Side-chain replacements in a nanobody modelled against heat shock protein HslJ

Target, HslJ from Aquimarina: MKYAGLFLISLLLFGNCNTMNAVNSNDTETVVQSKPKGTYLVTSLYGVDVSKHKLTLIFNPTKKTISGFAGCNSYSCEYNIEENSLTTGFPIGTKIYCEETSNIEKDFFKIFSEEKNQKLEGNILYLTNQNNQKILIAEKTS

Starting nanobody (VHH): QVQLVESGGGLVQVGGSLRLSCVVSGSIFEGAIVGWYRQAPGKRREMVADILTPRRIDYAGSVKGRFTISRDNAKKTSYLQMNNVKPEDTGVYYCRLIYDFSYWGQGTQVTVSS

Modelled complex:
């Protein structure tokens, strides 16, 4: 009698431990956010409107490359996205000097060496630093 | 393999009009910047106009208000409408496509005569 009551409590505790899987009903199913594909125009870089410089980010998820125009030079680099983290390799491209856009190009390439997260909201791509500050904003062009 | 072919160049009188076309072959067009550049003899090649989208167009100051750039993504074609042309508009006009690389056409000659 005494051991049967203790065994039932232990079974209820195991049942409750098994029903702790019901906590998974709190929408723990991760909805995979859309990943960027195609061409994005950079509209803001470190809080400055840069739309006139036609900086582009062209995501090719098949080749896992980002390429485009950096204000003077074309560029390409490898990338990977794990959850929200965007990691980028060293950009390779042409090495022409353009005095008018040299500072914008330098700031644009600085993004590729920083730790950053990506987020898509509709047609807008955000890159954020570890303090959740937006360091780049881009809009999809096609 | 991406190729750009310009056409529509020729002789035009001062104050006249001319329309250049750039047809792009290959898989790349939409999402690329298309630009028109020109080079007079003994001068550096200079930007005339470029377009990414209808809302993202730039012109050199010397052509603003006289030239209009457009693109047709279905035909993979860019157009440069040249109005009220001046002697200084004389040169070879090149189409440029900027995507993962910069691609150039062979150029088309425009000669403005009085």
């Amino acid at each position: 009698m005494k051991y049967a009551g203790l065994f039932l409590i232990s079974l209820l505790l195991f049942g409750n431990c098994n029903t702790m899987n019901a906590v998974n009903s709190n929408d723990t199913e991760t909805v995979v956010q859309s990943k960027p594909k195609g061409t994005y125009l950079v509209t803001s870089l470190y809080g400055v409107d840069v739309s006139k410089h036609k900086l582009t980010l062209i995501f090719n998820p098949t080749k896992k490359t980002i390429s485009g125009f950096a204000g003077c030079n074309s560029y390409s680099c490898e990338y990977n996205i794990e959850e929200n983290s965007l990691t980028t390799g060293f950009p390779i491209g042409t090495k022409i000097y353009c005095e008018e856009t040299s500072n914008i190009e330098k700031d644009f390439f600085k993004i590729f060496s920083e730790e950053k997260n990506q987020k898509l909201e509709g047609n807008i791509l955000y890159l954020t630093n570890q303090n959740n500050q937006k360091i780049l904003i881009a809009e999809k062009t096609s | 393999q991406v190729q750009l072919v310009e056409s529509g160049g020729g002789l035009v009188q001062v104050g006249g009009s001319l329309r250049l076309s750039c047809v792009v072959s290959g898989s790349i067009f939409e999402g690329a910047i298309v630009g028109w550049y020109r080079q007079a003899p003994g001068k550096r090649r200079e930007m005339v106009a470029d377009i990414l989208t209808p809302r993202r167009i730039d012109y050199a100051g010397s052509v603003k208000g006289r030239f209009t750039i457009s693109r047709d993504n279905a035909k993979k074609t860019s157009y440069l409408q040249m109005n009220n042309v001046k002697p200084e508009d004389t040169g070879v006009y090149y189409c440029r496509l900027i995507y993962d690389f910069s691609y150039w056409g062979q150029g088309t000659q425009v000669t403005v005569s009085s």

The modelled site comprised the target's strand residues Thr39, Leu41, Thr56, Ile58, Phe69 and Glu139, with Lys54 and Ser142 in loops. In the starting binder, CDR1 reached Thr39, Lys54, Phe69 and Ser142; CDR2 contacted Leu41 and Thr56 and formed salt bridges with Lys54 and Glu139; and CDR3 rested on Ile58 and Phe69. Every structure and binding effect reported here was computed, not measured. Each candidate was made from, and compared with, the best design so far, termed the incumbent. Numbering is sequential along each chain, not by an antibody scheme.

The first candidate carried R56K in CDR2, where the binder's Arg56 had lain against the target's Leu41 and formed a salt bridge with Glu139. With this replacement, the modelled complex appeared about as stable as the incumbent's, and the starting design was retained. Lys56 kept the salt bridge but not the Leu41 contact, and the binder shifted, gaining CDR3 contacts with the target's Lys54, Thr56 and Ser74 while losing CDR1 contacts with Thr39 and Phe69. These changes may have offset one another.

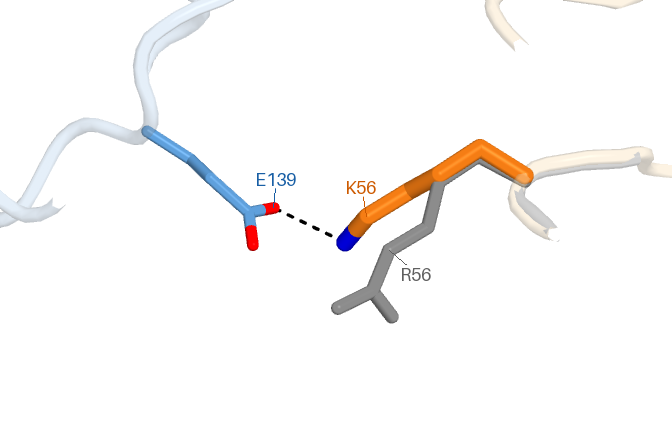
R56K near target Glu139, with the old binder laid onto the new pose; in close-ups, old side chains are gray, new ones orange and target residues blue. Here and below, any dashes link polar atoms that lie close in one sampled model; the description keeps to bonds found in a majority of the models.

D58T/S102A replaced the binder's Asp58 in CDR2, a salt-bridge partner of the target's Lys54, and Ser102 in CDR3, which grazed Ser74. This variant was predicted to bind less tightly than the incumbent. It could not be placed reliably on the target. Losing the charge beside Lys54 was a plausible cause, although the two replacements were not separated.

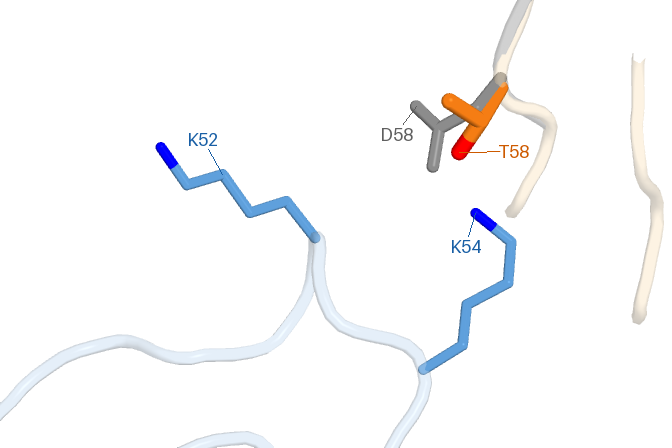
D58T laid onto the earlier pose, with target Lys52 and Lys54.

D50Y replaced the binder's Asp50, another CDR2 carboxylate paired with the target's Lys54. Should the binder carry it, affinity was expected to fall sharply. No dependable binding arrangement emerged. Tyrosine is neutral and much larger than aspartate, so it probably removed the ion pair and may also have crowded the lysine.

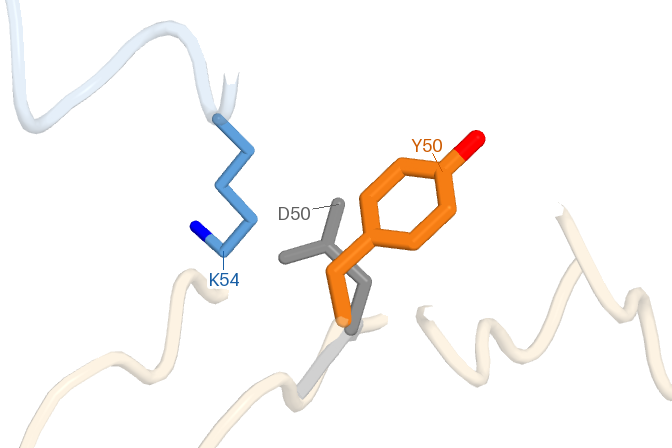
D50Y laid onto the earlier pose, with target Lys54.

Y99G removed the CDR3 ring that had rested on the target's Ile58. Carrying it, the computed complex appeared more stable, and this candidate became the incumbent. The backbone of Gly99 formed a hydrogen bond with the target's Ser67. Glycine's small size and flexibility may have let the main chain approach the target, outweighing the lost ring contact.

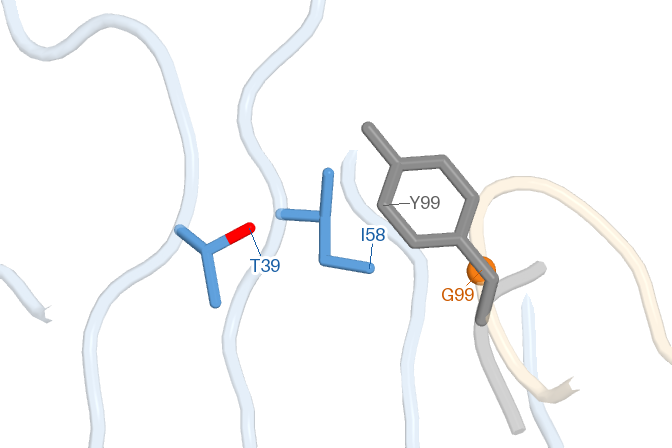
Y99G with target Thr39 and Ile58.

D50Y/L52D altered the binder's Asp50, paired with the target's Lys54, and Leu52, which lay against Lys54 and Thr56. The variant was predicted to bind far less tightly than the incumbent. Its position on the target was uncertain. D50Y had already been damaging by itself, so the result showed only that a carboxylate at position 52 did not rescue it.

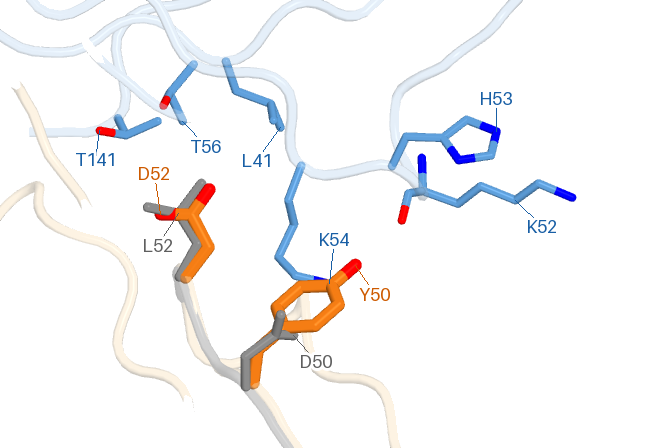
D50Y/L52D laid onto the earlier pose, with target residues including Leu41, Lys54 and Thr56.

I33V/D58E shortened the binder's Ile33 in CDR1, then touching the target's Phe69, and lengthened Asp58, a partner of Lys54. With both in place, predicted affinity fell steeply. The model gave no trustworthy placement. Because both replacements preserved chemical character, side-chain length may have mattered at one position or both.

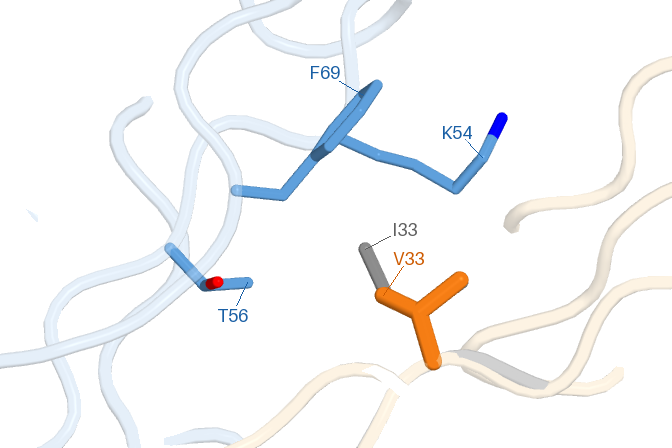
I33V laid onto the earlier pose, with target Lys54, Thr56 and Phe69.

I33M/D100E changed the binder's Ile33, against the target's Phe69, and Asp100 in CDR3, which only brushed Ile58, Lys63 and Ser67. The modelled complex appeared less stable than the incumbent's. Met33 nevertheless touched Lys54 and Phe69, while Glu100 reached far enough to hydrogen-bond with Asn60 and form a salt bridge with Lys63. The binder's Arg96 also bonded to the backbone of the target's Cys72, and its Glu30 left Ser142. These mostly added contacts did not explain the decline.

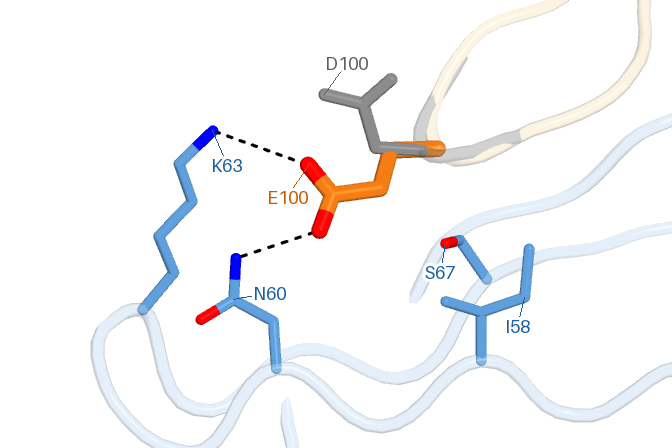
D100E with target Ile58, Asn60, Lys63 and Ser67.

I33L/G99R replaced the binder's Ile33, beside the target's Phe69, and Gly99, whose backbone bonded to Ser67. This variant was expected to bind much less tightly than the incumbent. No reliable complex was obtained. A long side chain at position 99 may have obstructed the close approach that glycine allowed, but the altered branching at position 33 could also have contributed.

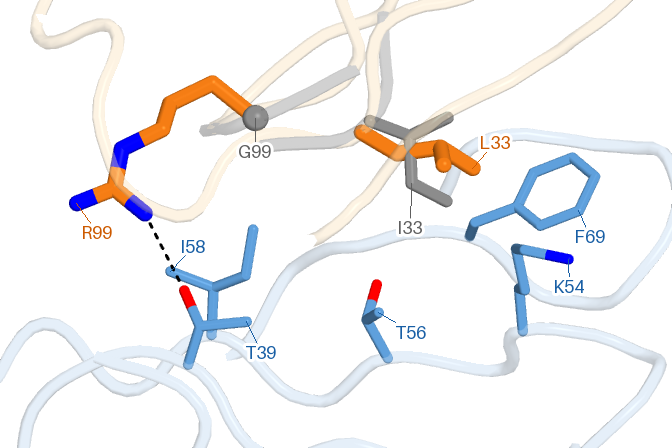
I33L/G99R with target Thr39, Lys54, Thr56, Ile58 and Phe69.

D50G/R56E changed the binder's Asp50, paired with the target's Lys54, and Arg56, then lying against Leu41 and Lys54. Should the binder carry both, a large fall in affinity was predicted. The binding geometry was unresolved. The pair removed a carboxylate from Lys54 and introduced one near the target's Glu139, and either change could have spoiled the charge match.

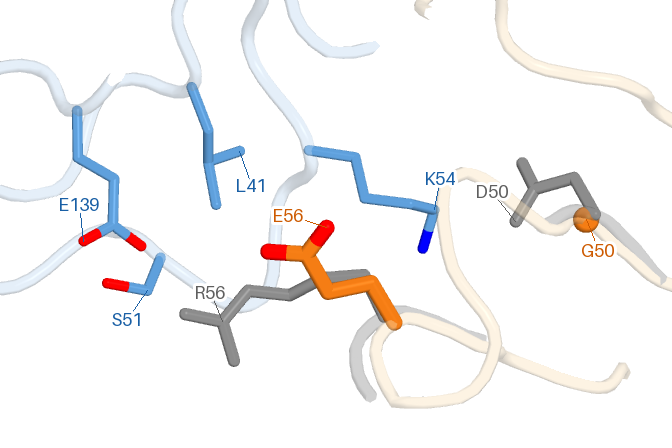
D50G/R56E laid onto the earlier pose, with target Leu41, Ser51, Lys54 and Glu139.

I28D/I33Q put polar residues in place of the binder's Ile28 in CDR1, marginally in contact with the target's Ile58, and Ile33, against Phe69. The computed complex appeared far less stable than the incumbent's. Its arrangement could not be established. Polar groups probably suited these nonpolar neighbours poorly, though neither replacement was tested alone.

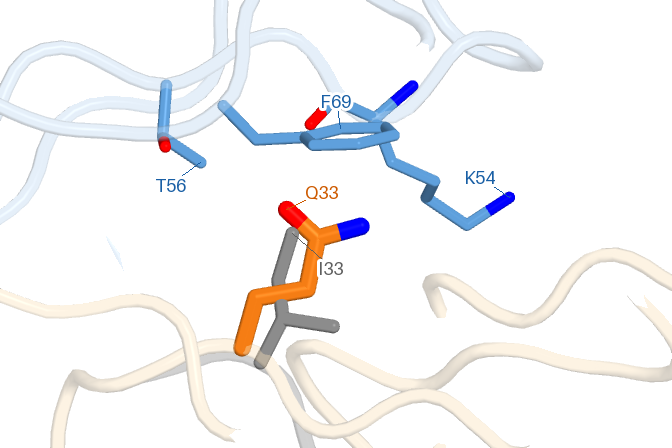
I33Q with target Lys54, Thr56 and Phe69.

T53G removed the side chain of the binder's Thr53, a CDR2 residue with no persistent target contact. Taken alone, it was predicted to weaken binding greatly. The variant had no well-defined position on the target, and direct contacts offered no explanation. The branched threonine may have helped hold CDR2 in shape, whereas glycine would loosen the loop.

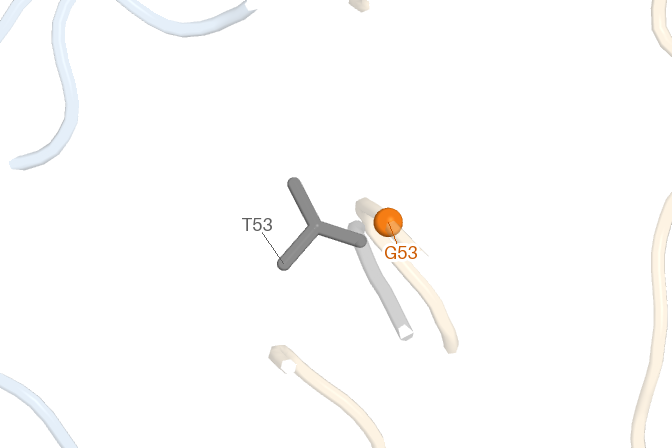
T53G, with no target residue close enough to be drawn.

S102T added a methyl group to the binder's Ser102, which lightly touched the target's Ser74. Predicted affinity rose, and this candidate, retaining Y99G, became the incumbent. Thr102 formed a hydrogen bond with Ser74, although the backbone bond from the binder's Gly31 to the target's Thr39 was lost. Branching may have held the hydroxyl in a more useful orientation.

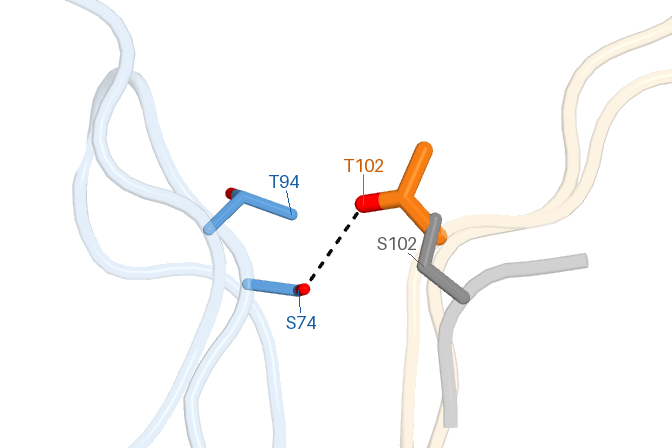
S102T with target Ser74 and Thr94.

L52I/R56Y replaced the binder's Leu52, against the target's Leu41 and Thr56, and Arg56, which touched Leu41 and paired with Glu139. Carrying these replacements, the modelled complex appeared less stable than the incumbent's. Ile52 lay against Lys54 and Thr141 instead, and Tyr56 kept only Leu41. The binder's Arg55 took over the Glu139 salt bridge and its Ile33 reached Thr56, but these gains apparently did not compensate for the rearranged CDR2 contacts.

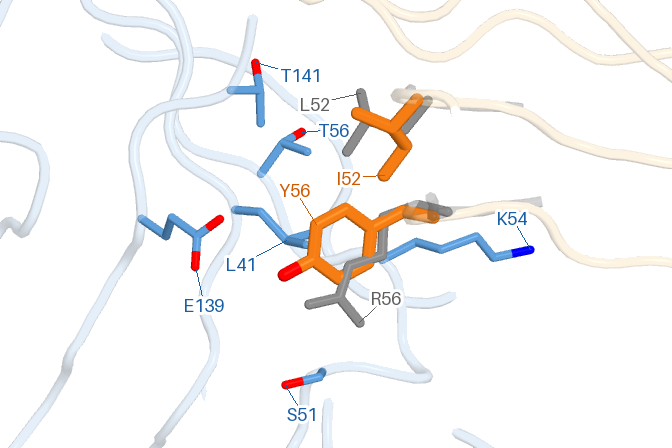
L52I/R56Y with target residues including Leu41, Lys54, Thr56, Glu139 and Thr141.

D50Q/R56N neutralized the binder's Asp50, paired with the target's Lys54, and Arg56, which contacted Leu41 and paired with Glu139. The variant was predicted to bind less tightly than the incumbent. Gln50 still lay against Lys54, and Asn56 hydrogen-bonded to Lys54 and the backbone of Ser51. Neutral amides thus preserved contact but were probably weaker substitutes for the salt bridges.

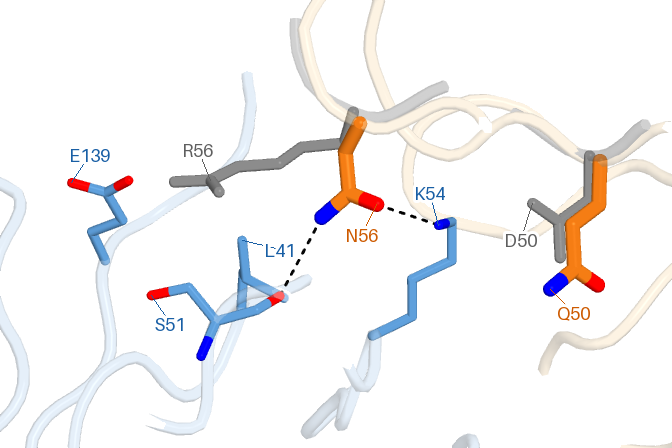
D50Q/R56N with target Leu41, Ser51, Lys54 and Glu139.

G31S/D100E changed the binder's Gly31 in CDR1, loosely adjacent to the target's Thr39, Ile58 and Ser142, and Asp100, which grazed Ser67, Tyr75 and Ser76. Should the binder carry the pair, its affinity was expected to drop markedly. Ser31 only skimmed Ser142, while Glu100 bonded to Asn60 and, through its backbone, to Ser67. The binder shifted, its Arg96 and Trp104 reaching the target's Cys72, Thr94 and Ile96, but its Leu52 left Thr56 and its Arg56 lost Glu139. The new contacts may have come at the expense of CDR2.

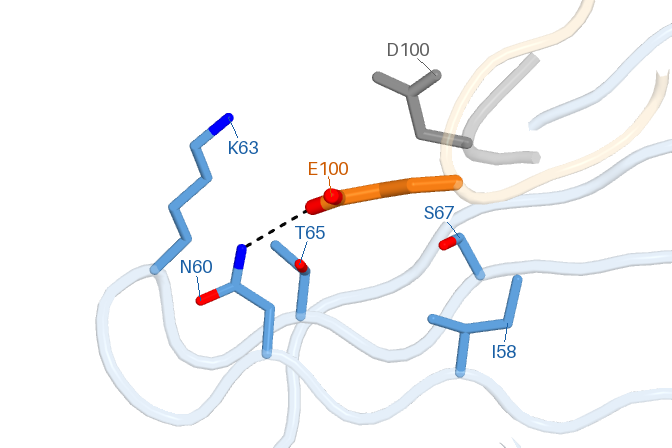
D100E with target Ile58, Asn60, Lys63, Thr65 and Ser67.

I57N/T102D replaced the binder's Ile57 in CDR2, in slight contact with the target's Lys54, and Thr102, hydrogen-bonded to Ser74. The computed complex appeared far more stable, and this candidate became the incumbent. Asn57 made no lasting contact, and Asp102 lay against Phe69. The binder moved so that its Thr53 hydrogen-bonded to the target's Glu139 and its Gly31 backbone to Thr141, while Ile33 left Phe69, Leu52 left Thr56 and Arg56 left Leu41. Since aspartate is not an obvious partner for a phenyl ring, the gain more likely reflected this repositioning; neither replacement could be credited separately.

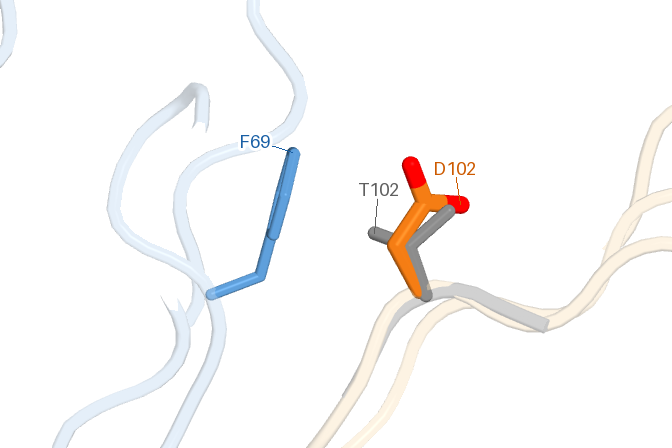
T102D with target Phe69, the old binder laid onto the new pose.

G31Q/F101S changed the binder's Gly31, whose backbone bonded to the target's Thr141, and Phe101 in CDR3, which rested on Ser74. This variant was predicted to bind more tightly and became the incumbent. Gln31 kept the backbone bond and added a hydrogen bond to Thr39, whereas Ser101 only brushed Phe69 and Ser74. The binder's Ile33 gained contact with Leu41, and its Asp100 lost a backbone bond to Ser74. Glutamine's reach may have helped, although its effect was not isolated from removal of the ring.

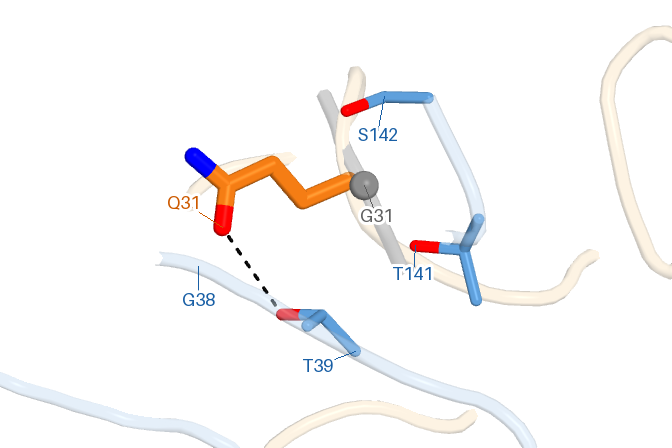
G31Q with target Gly38, Thr39, Thr141 and Ser142.

The best design overall therefore carried G31Q/I57N/Y99G/F101S/S102D relative to the start. Its interface was modelled with confidence, and its predicted binding was far stronger than that of the starting nanobody.

Final nanobody: QVQLVESGGGLVQVGGSLRLSCVVSGSIFEQAIVGWYRQAPGKRREMVADILTPRRNDYAGSVKGRFTISRDNAKKTSYLQMNNVKPEDTGVYYCRLIGDSDYWGQGTQVTVSS

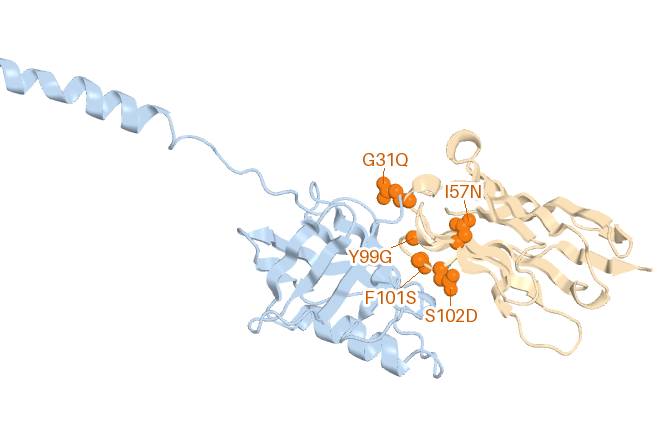
The whole final complex, with the target pale blue, the binder pale orange and side chains differing from the start as orange spheres.

The predictions favored a binder built around the target's Lys54, with Asp50 supplying a compact negative charge and Ile33, Leu52 and Ile98 providing aliphatic contacts. In the final model, Ile33 and Leu52 also covered the target's Leu41, and Ile98 and Asp102 met Phe69. The target's Glu139 was matched by the binder's Thr53 hydroxyl and the positive charge of Arg55, with Pro54 against Thr141 and Ser142. Position 56 accepted arginine or, in the starting design, lysine; Arg56 ultimately bonded to the target's Ser51. Glycine was favored at position 99, its backbone finally bonding to the target's Thr56. A long polar side chain at 31, able to reach Thr39, was favored together with Ser101, and Asn57 together with Asp102.

The clearest replacements to avoid, on these predictions, were tyrosine at binder position 50 and glycine at 53. Candidates also fared worse whenever they changed Ile33, Leu52 or Asp58, removed the charge at 50 or the positive charge at 56, or introduced Arg99 or Glu100, although that evidence came from paired replacements. Added contacts did not by themselves ensure better predicted binding, and a residue with no direct contact could still matter.